# Designing a minibinder against acetolactate synthase II large subunit

A phenylalanine at the end of a helix, flanked in sequence by an arginine and a glutamate, is the most distinctive residue of the surface examined here. It belongs to acetolactate synthase II large subunit, and the sequence used may represent just one domain of that protein.

Target sequence: MGARLTIARNEIGFSQAAMAEAIGVSPRAYHSYEKGERGMPVEALVAMGERFEVDVPWLLLGTKSIRAGHDFDALKHIESSLDKHLTDEGIKIKSEKRGAIVARWYQSHVEGREVTDDDVHTWIELVRE

Starting binder, 75 residues: MSERERVIEEFADVHKRLARLLKAGKLSREDIEVKEKLKEAAREFGNAKPGDKPKKIKELRAAIREARKALKEIE

The two are predicted to dock like this:
Amino acid sequence: MGARLTIARNEIGFSQAAMAEAIGVSPRAYHSYEKGERGMPVEALVAMGERFEVDVPWLLLGTKSIRAGHDFDALKHIESSLDKHLTDEGIKIKSEKRGAIVARWYQSHVEGREVTDDDVHTWIELVRE
Amino acid sequence: MSERERVIEEFADVHKRLARLLKAGKLSREDIEVKEKLKEAAREFGNAKPGDKPKKIKELRAAIREARKALKEIE
């Protein structure tokens, strides 16, 4: 994700500091996202997509979206639901692994597949270690 | 809201609208040149040394005005 974030920023034309300001994160946090040291919060991902028309599935997965538009309400819901799953079970996972679950869940959503609690639990166990 | 925050907001609006039209195949060759000049002004704005920042804000605003003219004719 970090390298793709750098590409997206360069297409917009902004420096890291200007991009950070534009999406409501600190310059230090933004630098960490591009370095791959920290996972990007969903609010910042939404800002990239909504304000700058960045392909958010491509940021997350590296595959270009062929669908028109993005369902940012679904992304927000998925992130909130995953956070609840992790909190309720007392599980901690690294930000990049959390991002992988969000991306897989979102892909299932855009493909019209139902995502059950068992699916989410399975995905958590697959990345948990 | 500071002048810097306002210019970033104005840039984000025109960039987003041009990006959507590009995806839809609705930008002429001239419109694409306007979009590229806007991107270059944004790069110079973000890379400006402290003494040059007021000048680069003015230059970015000029590029935004050109983008708005193009958008008005397309939309």

The structures and binding effects described here may be plausible, but all are computed and none is measured. Each candidate is built on the best design so far, called the reference, and is compared with it. Mutations always refer to the binder. The first reference is the starting design, which the modelling cannot place reliably on the target.

## K39S

Against the reference, K39S is predicted to leave a poorer binder. The mutation trades a long, positive side chain in binder helix 2 for a short hydroxyl. Neither version docks convincingly, so no particular contact can be blamed. K39 stays.

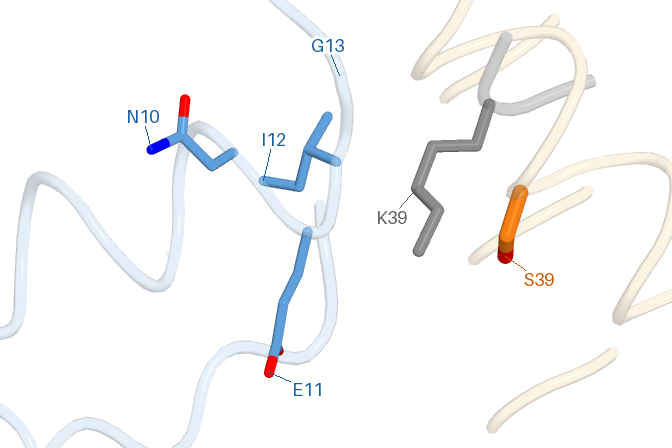
K39S near target N10, E11, I12 and G13, with the old side chain in gray, the new one in orange and the target's residues in blue. Dashes in these pictures mark polar contacts in a single prediction; the text goes by what most predictions agree on, which may be fewer bonds.

## F11L

Here F11L lowers predicted binding. Leucine keeps this helix 1 position hydrophobic but gives up the broad face of the ring. That lost surface may matter, although the pose is uncertain with either residue. F11 is kept.

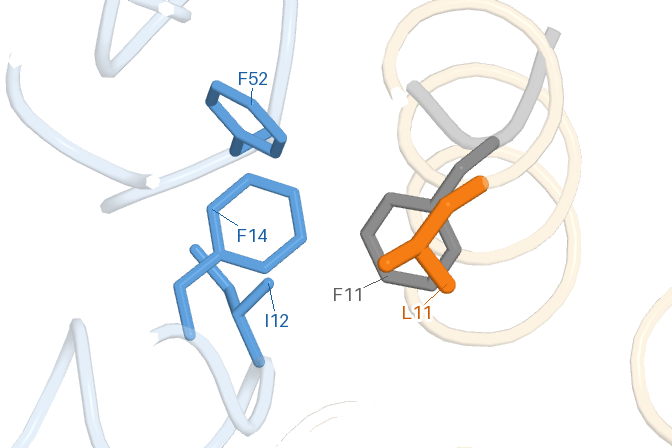
F11L beside target I12, F14 and F52.

## I8N

The I8N variant is predicted to show weaker binding than the reference. A branched hydrocarbon in helix 1 becomes a polar amide, which is generally harder to bury. The binder still has no dependable placement to test that explanation against, and I8 remains.

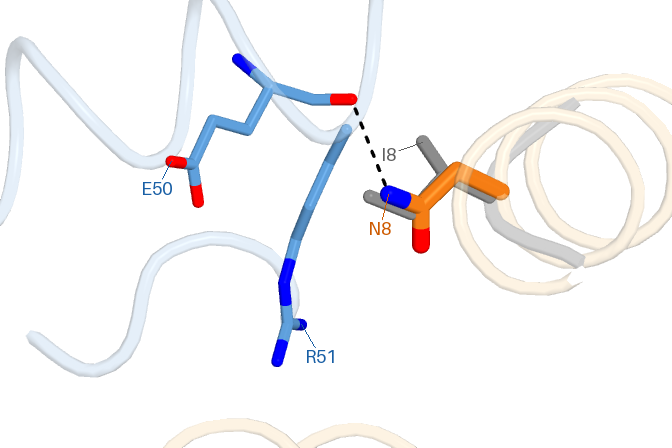
I8N near target E50 and R51, with the old binder laid onto the new pose.

## E9K

The computed result for E9K is weaker binding to the target. Reversing this charge in helix 1 leaves the docking unresolved, so there are no contacts to account for the decline. The mutation is dropped.

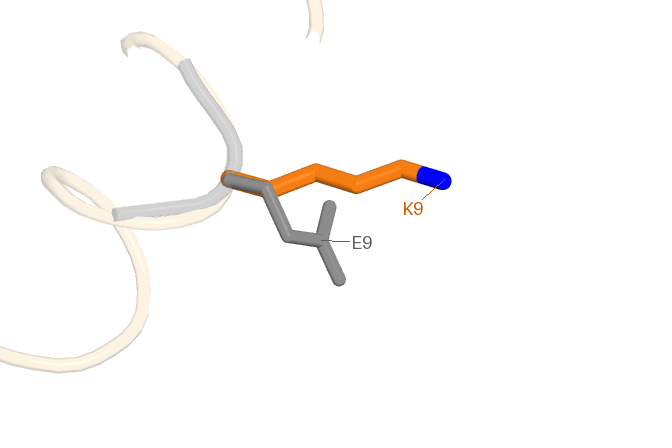
E9K, with the old binder laid onto the new pose and no target residue close enough to draw.

## R43N

R43N is predicted to make a poorer binder than the reference. Asparagine lacks the reach and charge of arginine and is less suited to a helix, here helix 2. Without a trustworthy pose, these possible causes cannot be separated. R43 stays.

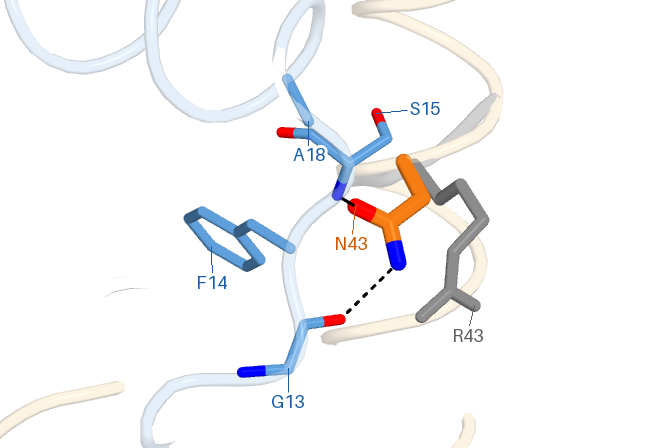
R43N near target G13, F14, S15 and A18, with the old binder laid onto the new pose.

## G46A

G46A lowers binding in the model. Alanine usually steadies a helix better than glycine, but the extra methyl group in helix 2 brings neither a benefit nor a settled pose. The cause is unclear, and the starting design remains the reference.

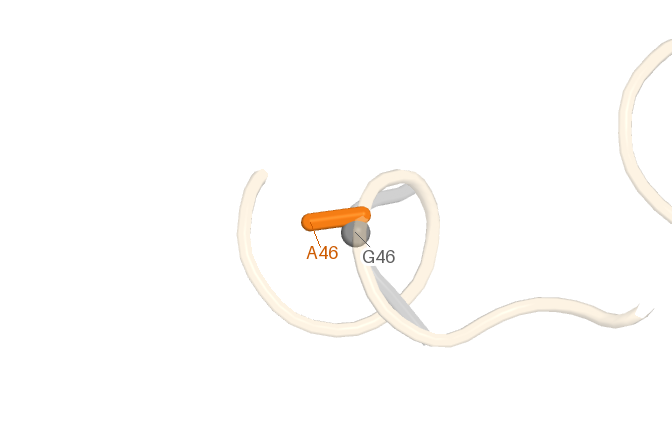
G46A, with no target residue close enough to draw.

## E40A

The E40A variant is expected to show stronger binding than the reference. The binder now takes up a defined position on the target, yet A40, in helix 2, makes no consistent contact with it. The effect is presumably indirect. Alanine may stabilize the helix, or removing a negative charge may ease the approach to a surface with several glutamates. E40A is carried forward.

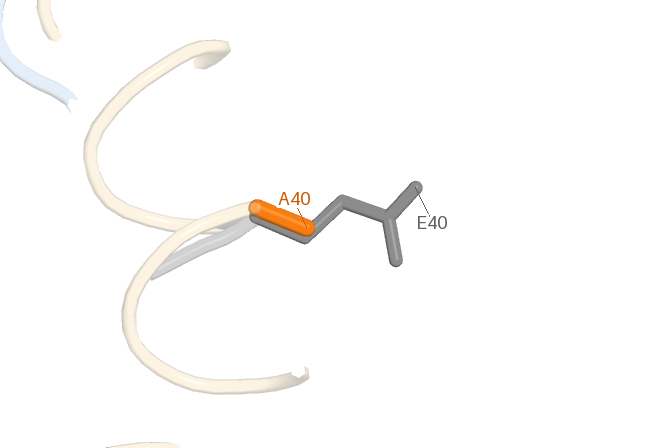
E40A, with no target residue near enough to be shown.

## R20K

For R20K, the computation gives weaker binding. In the reference, R20 of binder helix 1 lies against E53, a loop residue of the target, and forms a salt bridge with it. With lysine, the pose becomes unreliable even though the charge is preserved. Arginine's longer reach and flat, hydrogen-bonding tip probably suit the carboxylate better. R20 is retained.

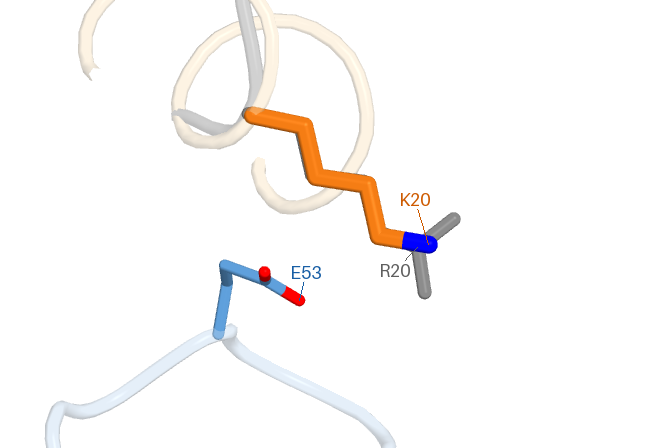
R20K and target E53, with the variant laid onto the earlier design's pose.

## A12M

Against the reference, A12M is predicted to leave a much poorer binder. A12 in binder helix 1 rests on target F52, and methionine there leaves no credible docking. The likely reason is crowding: where a methyl group already reaches the ring, a long side chain would push the helix away. A12 stays.

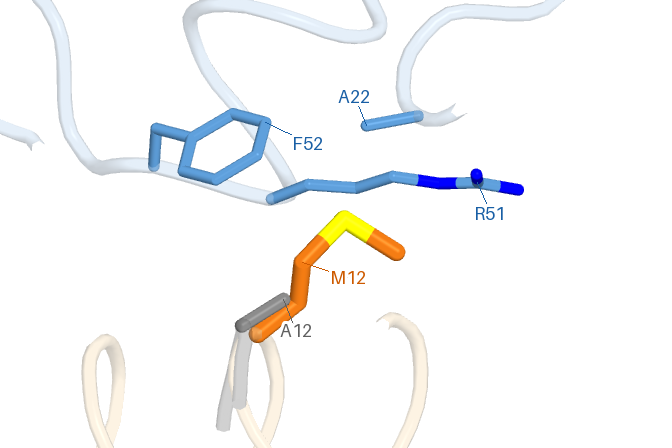
A12M among target A22, R51 and F52.

## I8V

Here I8V sharply lowers predicted binding. Binder I8 nestles against target F14, E21 and A22, and the valine variant loses the defined pose. Valine is only one carbon smaller, which suggests that the full length of isoleucine is needed to fill this spot. The earlier result with asparagine also fits a need for hydrophobic bulk. I8 is kept.

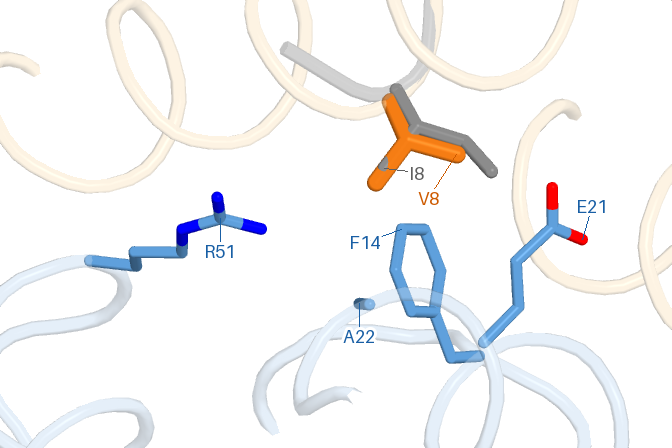
I8V near target F14, E21, A22 and R51.

## H15D

The H15D variant is predicted to bind far more weakly than the reference. H15 in binder helix 1 lies against target I12 and F52 and hydrogen-bonds to the F52 backbone. With aspartate, the binder can no longer be placed with confidence. A short, charged group is probably a poor substitute for a ring between two hydrophobic side chains. The mutation is discarded.

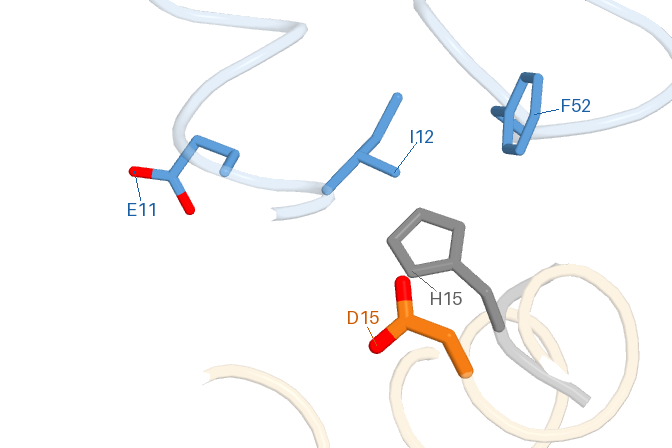
H15D near target E11, I12 and F52.

## K23R

Computed binding is tighter with K23R. K23 in binder helix 1 only grazes target E53, whereas arginine lies against it and forms a salt bridge. Together with R20K, this suggests that E53 is better served by arginine than by lysine from either of two positions about a helical turn apart. K23R joins E40A in the reference.

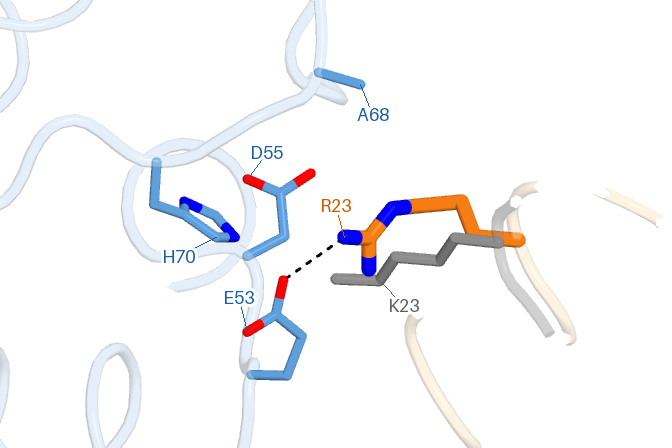
K23R with target E53, D55, A68 and H70.

## H15Y

H15Y is predicted to leave a poorer binder than this reference. Tyrosine still covers target I12 and F52, but the hydrogen bond to the F52 backbone disappears. Two other contacts go as well, binder A19 with target E53 and binder A42 with target G13. The larger ring may shift how both helices sit in this design. H15 stays.

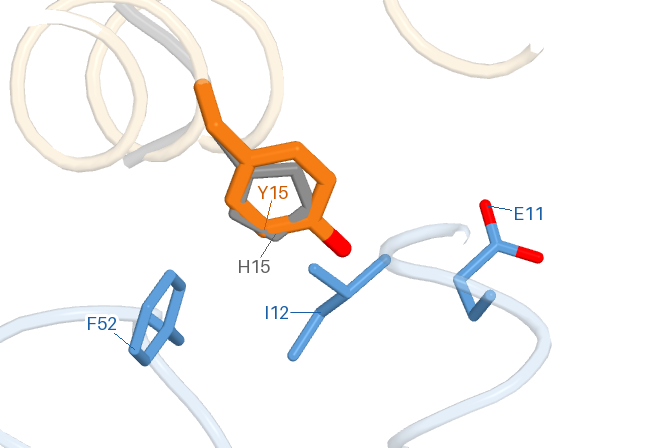
H15Y beside target E11, I12 and F52.

## E9N+F45W

Here E9N+F45W raises predicted binding. In binder helix 1, E9 only brushes target R51, while N9 hydrogen-bonds to it. In helix 2, F45 lies on target F14, while W45 rests on target A18, whose small side chain plausibly leaves room for a broad ring. A backbone hydrogen bond between binder G46 and target S15 is lost. Neither mutation is tested alone, so the credit belongs to the pair, and both are carried forward.

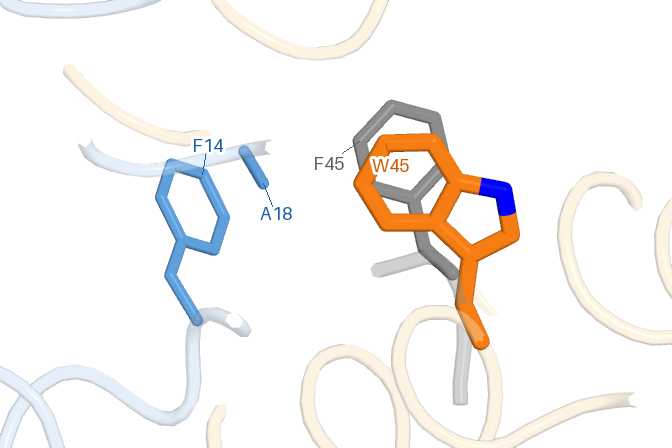
F45W with target F14 and A18.

## W45Y

The W45Y variant is expected to bind far more weakly than the reference. Binder W45 covers target A18, and with tyrosine the docking becomes uncertain. A single ring ending in a hydroxyl may cover this patch less well than the larger indole. Phenylalanine did support a pose in earlier designs, so size alone may not be the explanation. W45 remains.

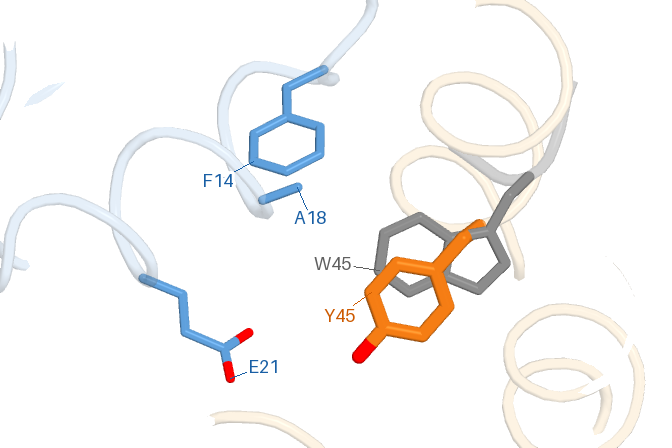
W45Y near target F14, A18 and E21.

## F11S+A42S

The computation for F11S+A42S gives weaker binding. Binder F11 spans target I12, F14 and F52, whereas S11 touches only F14. In helix 2, S42 keeps the contacts that A42 makes with target G13 and F14. Elsewhere, binder I8 gains contact with target A18, and binder H15 loses its hydrogen bond to the F52 backbone. Losing the ring at position 11 is a plausible cause and agrees with F11L, but the pair does not isolate it. Neither mutation is kept.

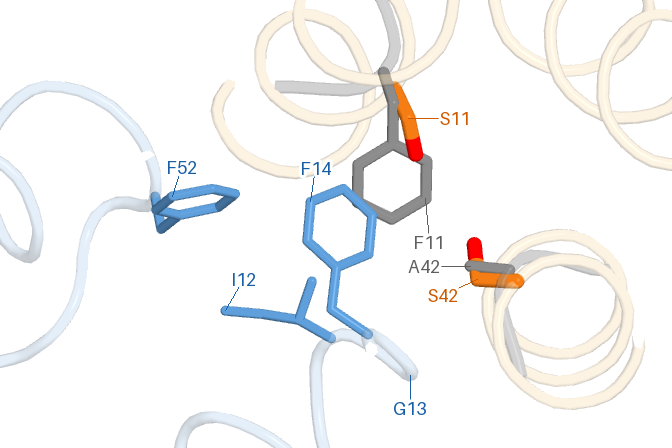
F11S+A42S with target I12, G13, F14 and F52.

## I8L

Against the reference, I8L is predicted to leave a far poorer binder. Binder I8 again sits against target F14, E21 and A22, and leucine fails to hold a defined pose. The two residues have the same volume but branch at different carbons. Since asparagine and valine also fare worse, the spot appears to select for isoleucine's shape as well as its hydrophobicity. I8 stays.

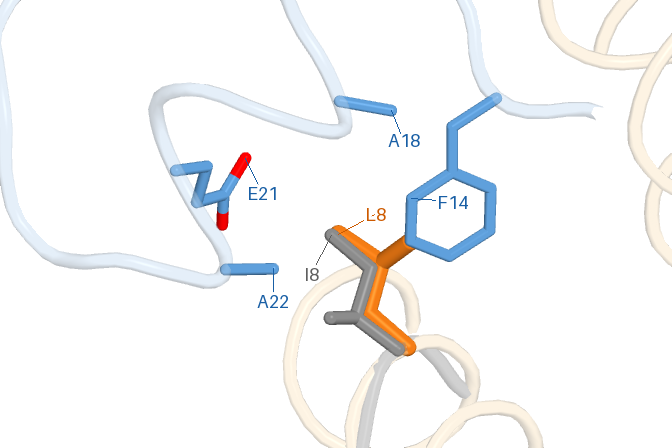
I8L near target F14, A18, E21 and A22, with the variant laid onto the earlier design's pose.

## H15Y with N9 and W45 present

Here H15Y raises predicted binding. As before, tyrosine keeps the contacts with target I12 and F52 and gives up the hydrogen bond to the F52 backbone. This time, no contacts are lost elsewhere. The two tests differ only by E9N+F45W, so that pair may seat the binder in a way that accommodates the larger ring. A mutation that hurts in one background can help in another, and H15Y is now carried forward.

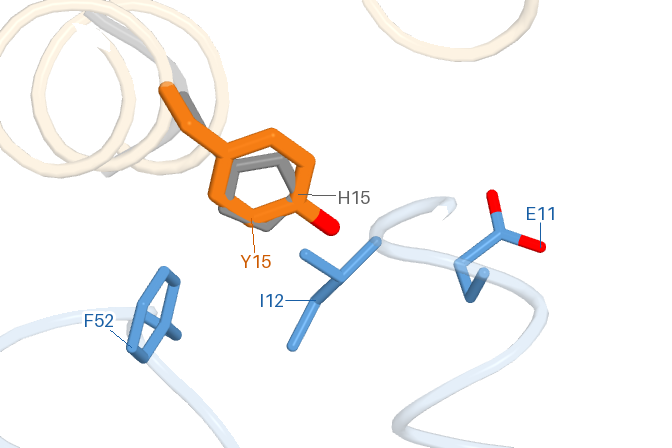
H15Y near target E11, I12 and F52.

## A19I

The A19I variant is expected to bind about as well as the reference. Alanine and isoleucine at this helix 1 position both touch target E53. Extra hydrocarbon probably has little to gain beside a charged loop residue, and A19 stays.

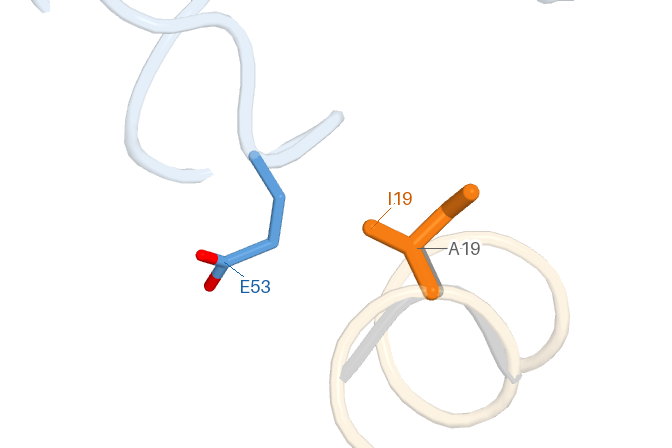
A19I and target E53, with the old binder laid onto the new pose.

## E9N+H15Y+K23R+E40A+F45W

The best design overall carries these five mutations. It is predicted to bind far better than the starting design, and its modelled interface is well defined.

Final sequence: MSERERVINEFADVYKRLARLLRAGKLSREDIEVKEKLKAAAREWGNAKPGDKPKKIKELRAAIREARKALKEIE

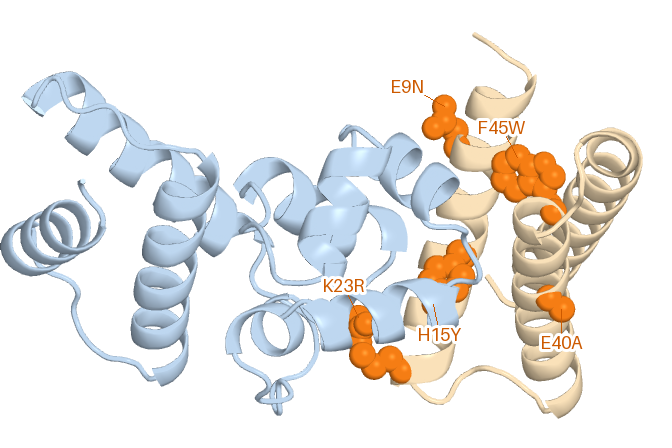
The whole final complex, with the target in pale blue, the binder in pale orange and the side chains that differ from the start as orange spheres.

## What the target asks of a binder

The predictions favor a closely fitted hydrophobic center over target I12, F14 and F52. Binder F11 reaches all three, and a second ring at position 15 covers I12 and F52. Tyrosine is preferred there with N9 and W45 present, and histidine without them. Binder position 12 favors a small residue against F52. Position 8 favors isoleucine, which in the final model contacts target F14, A18, E21 and A22. From helix 2, binder A42 sits close to target G13 and F14, and tryptophan at position 45 covers target A18.

Around this center, the predictions favor polar partners. Target E53 is best met by arginines at binder positions 20 and 23, with R23 supplying the salt bridge in the final model. Binder N9 hydrogen-bonds to target R51, and binder K16 lies along R51 and E53. Binder R4 and K39 form salt bridges with target E21 and E11, respectively, and binder R43 hydrogen-bonds to the backbone of target N10 and G13. Alanine is favored over glutamate at position 40, despite making no lasting contact. Binder E36 remains close to the like-charged target E11, and changing it is untested.

The predictions argue against bulk at binder position 12, aspartate at 15, a smaller side chain at 11 and extra hydrophobic surface at 19, which is tolerated but gains nothing. They also argue against assuming that similar residues are interchangeable: valine or leucine at 8, lysine at 20 and tyrosine at 45 each cost the binder its defined pose.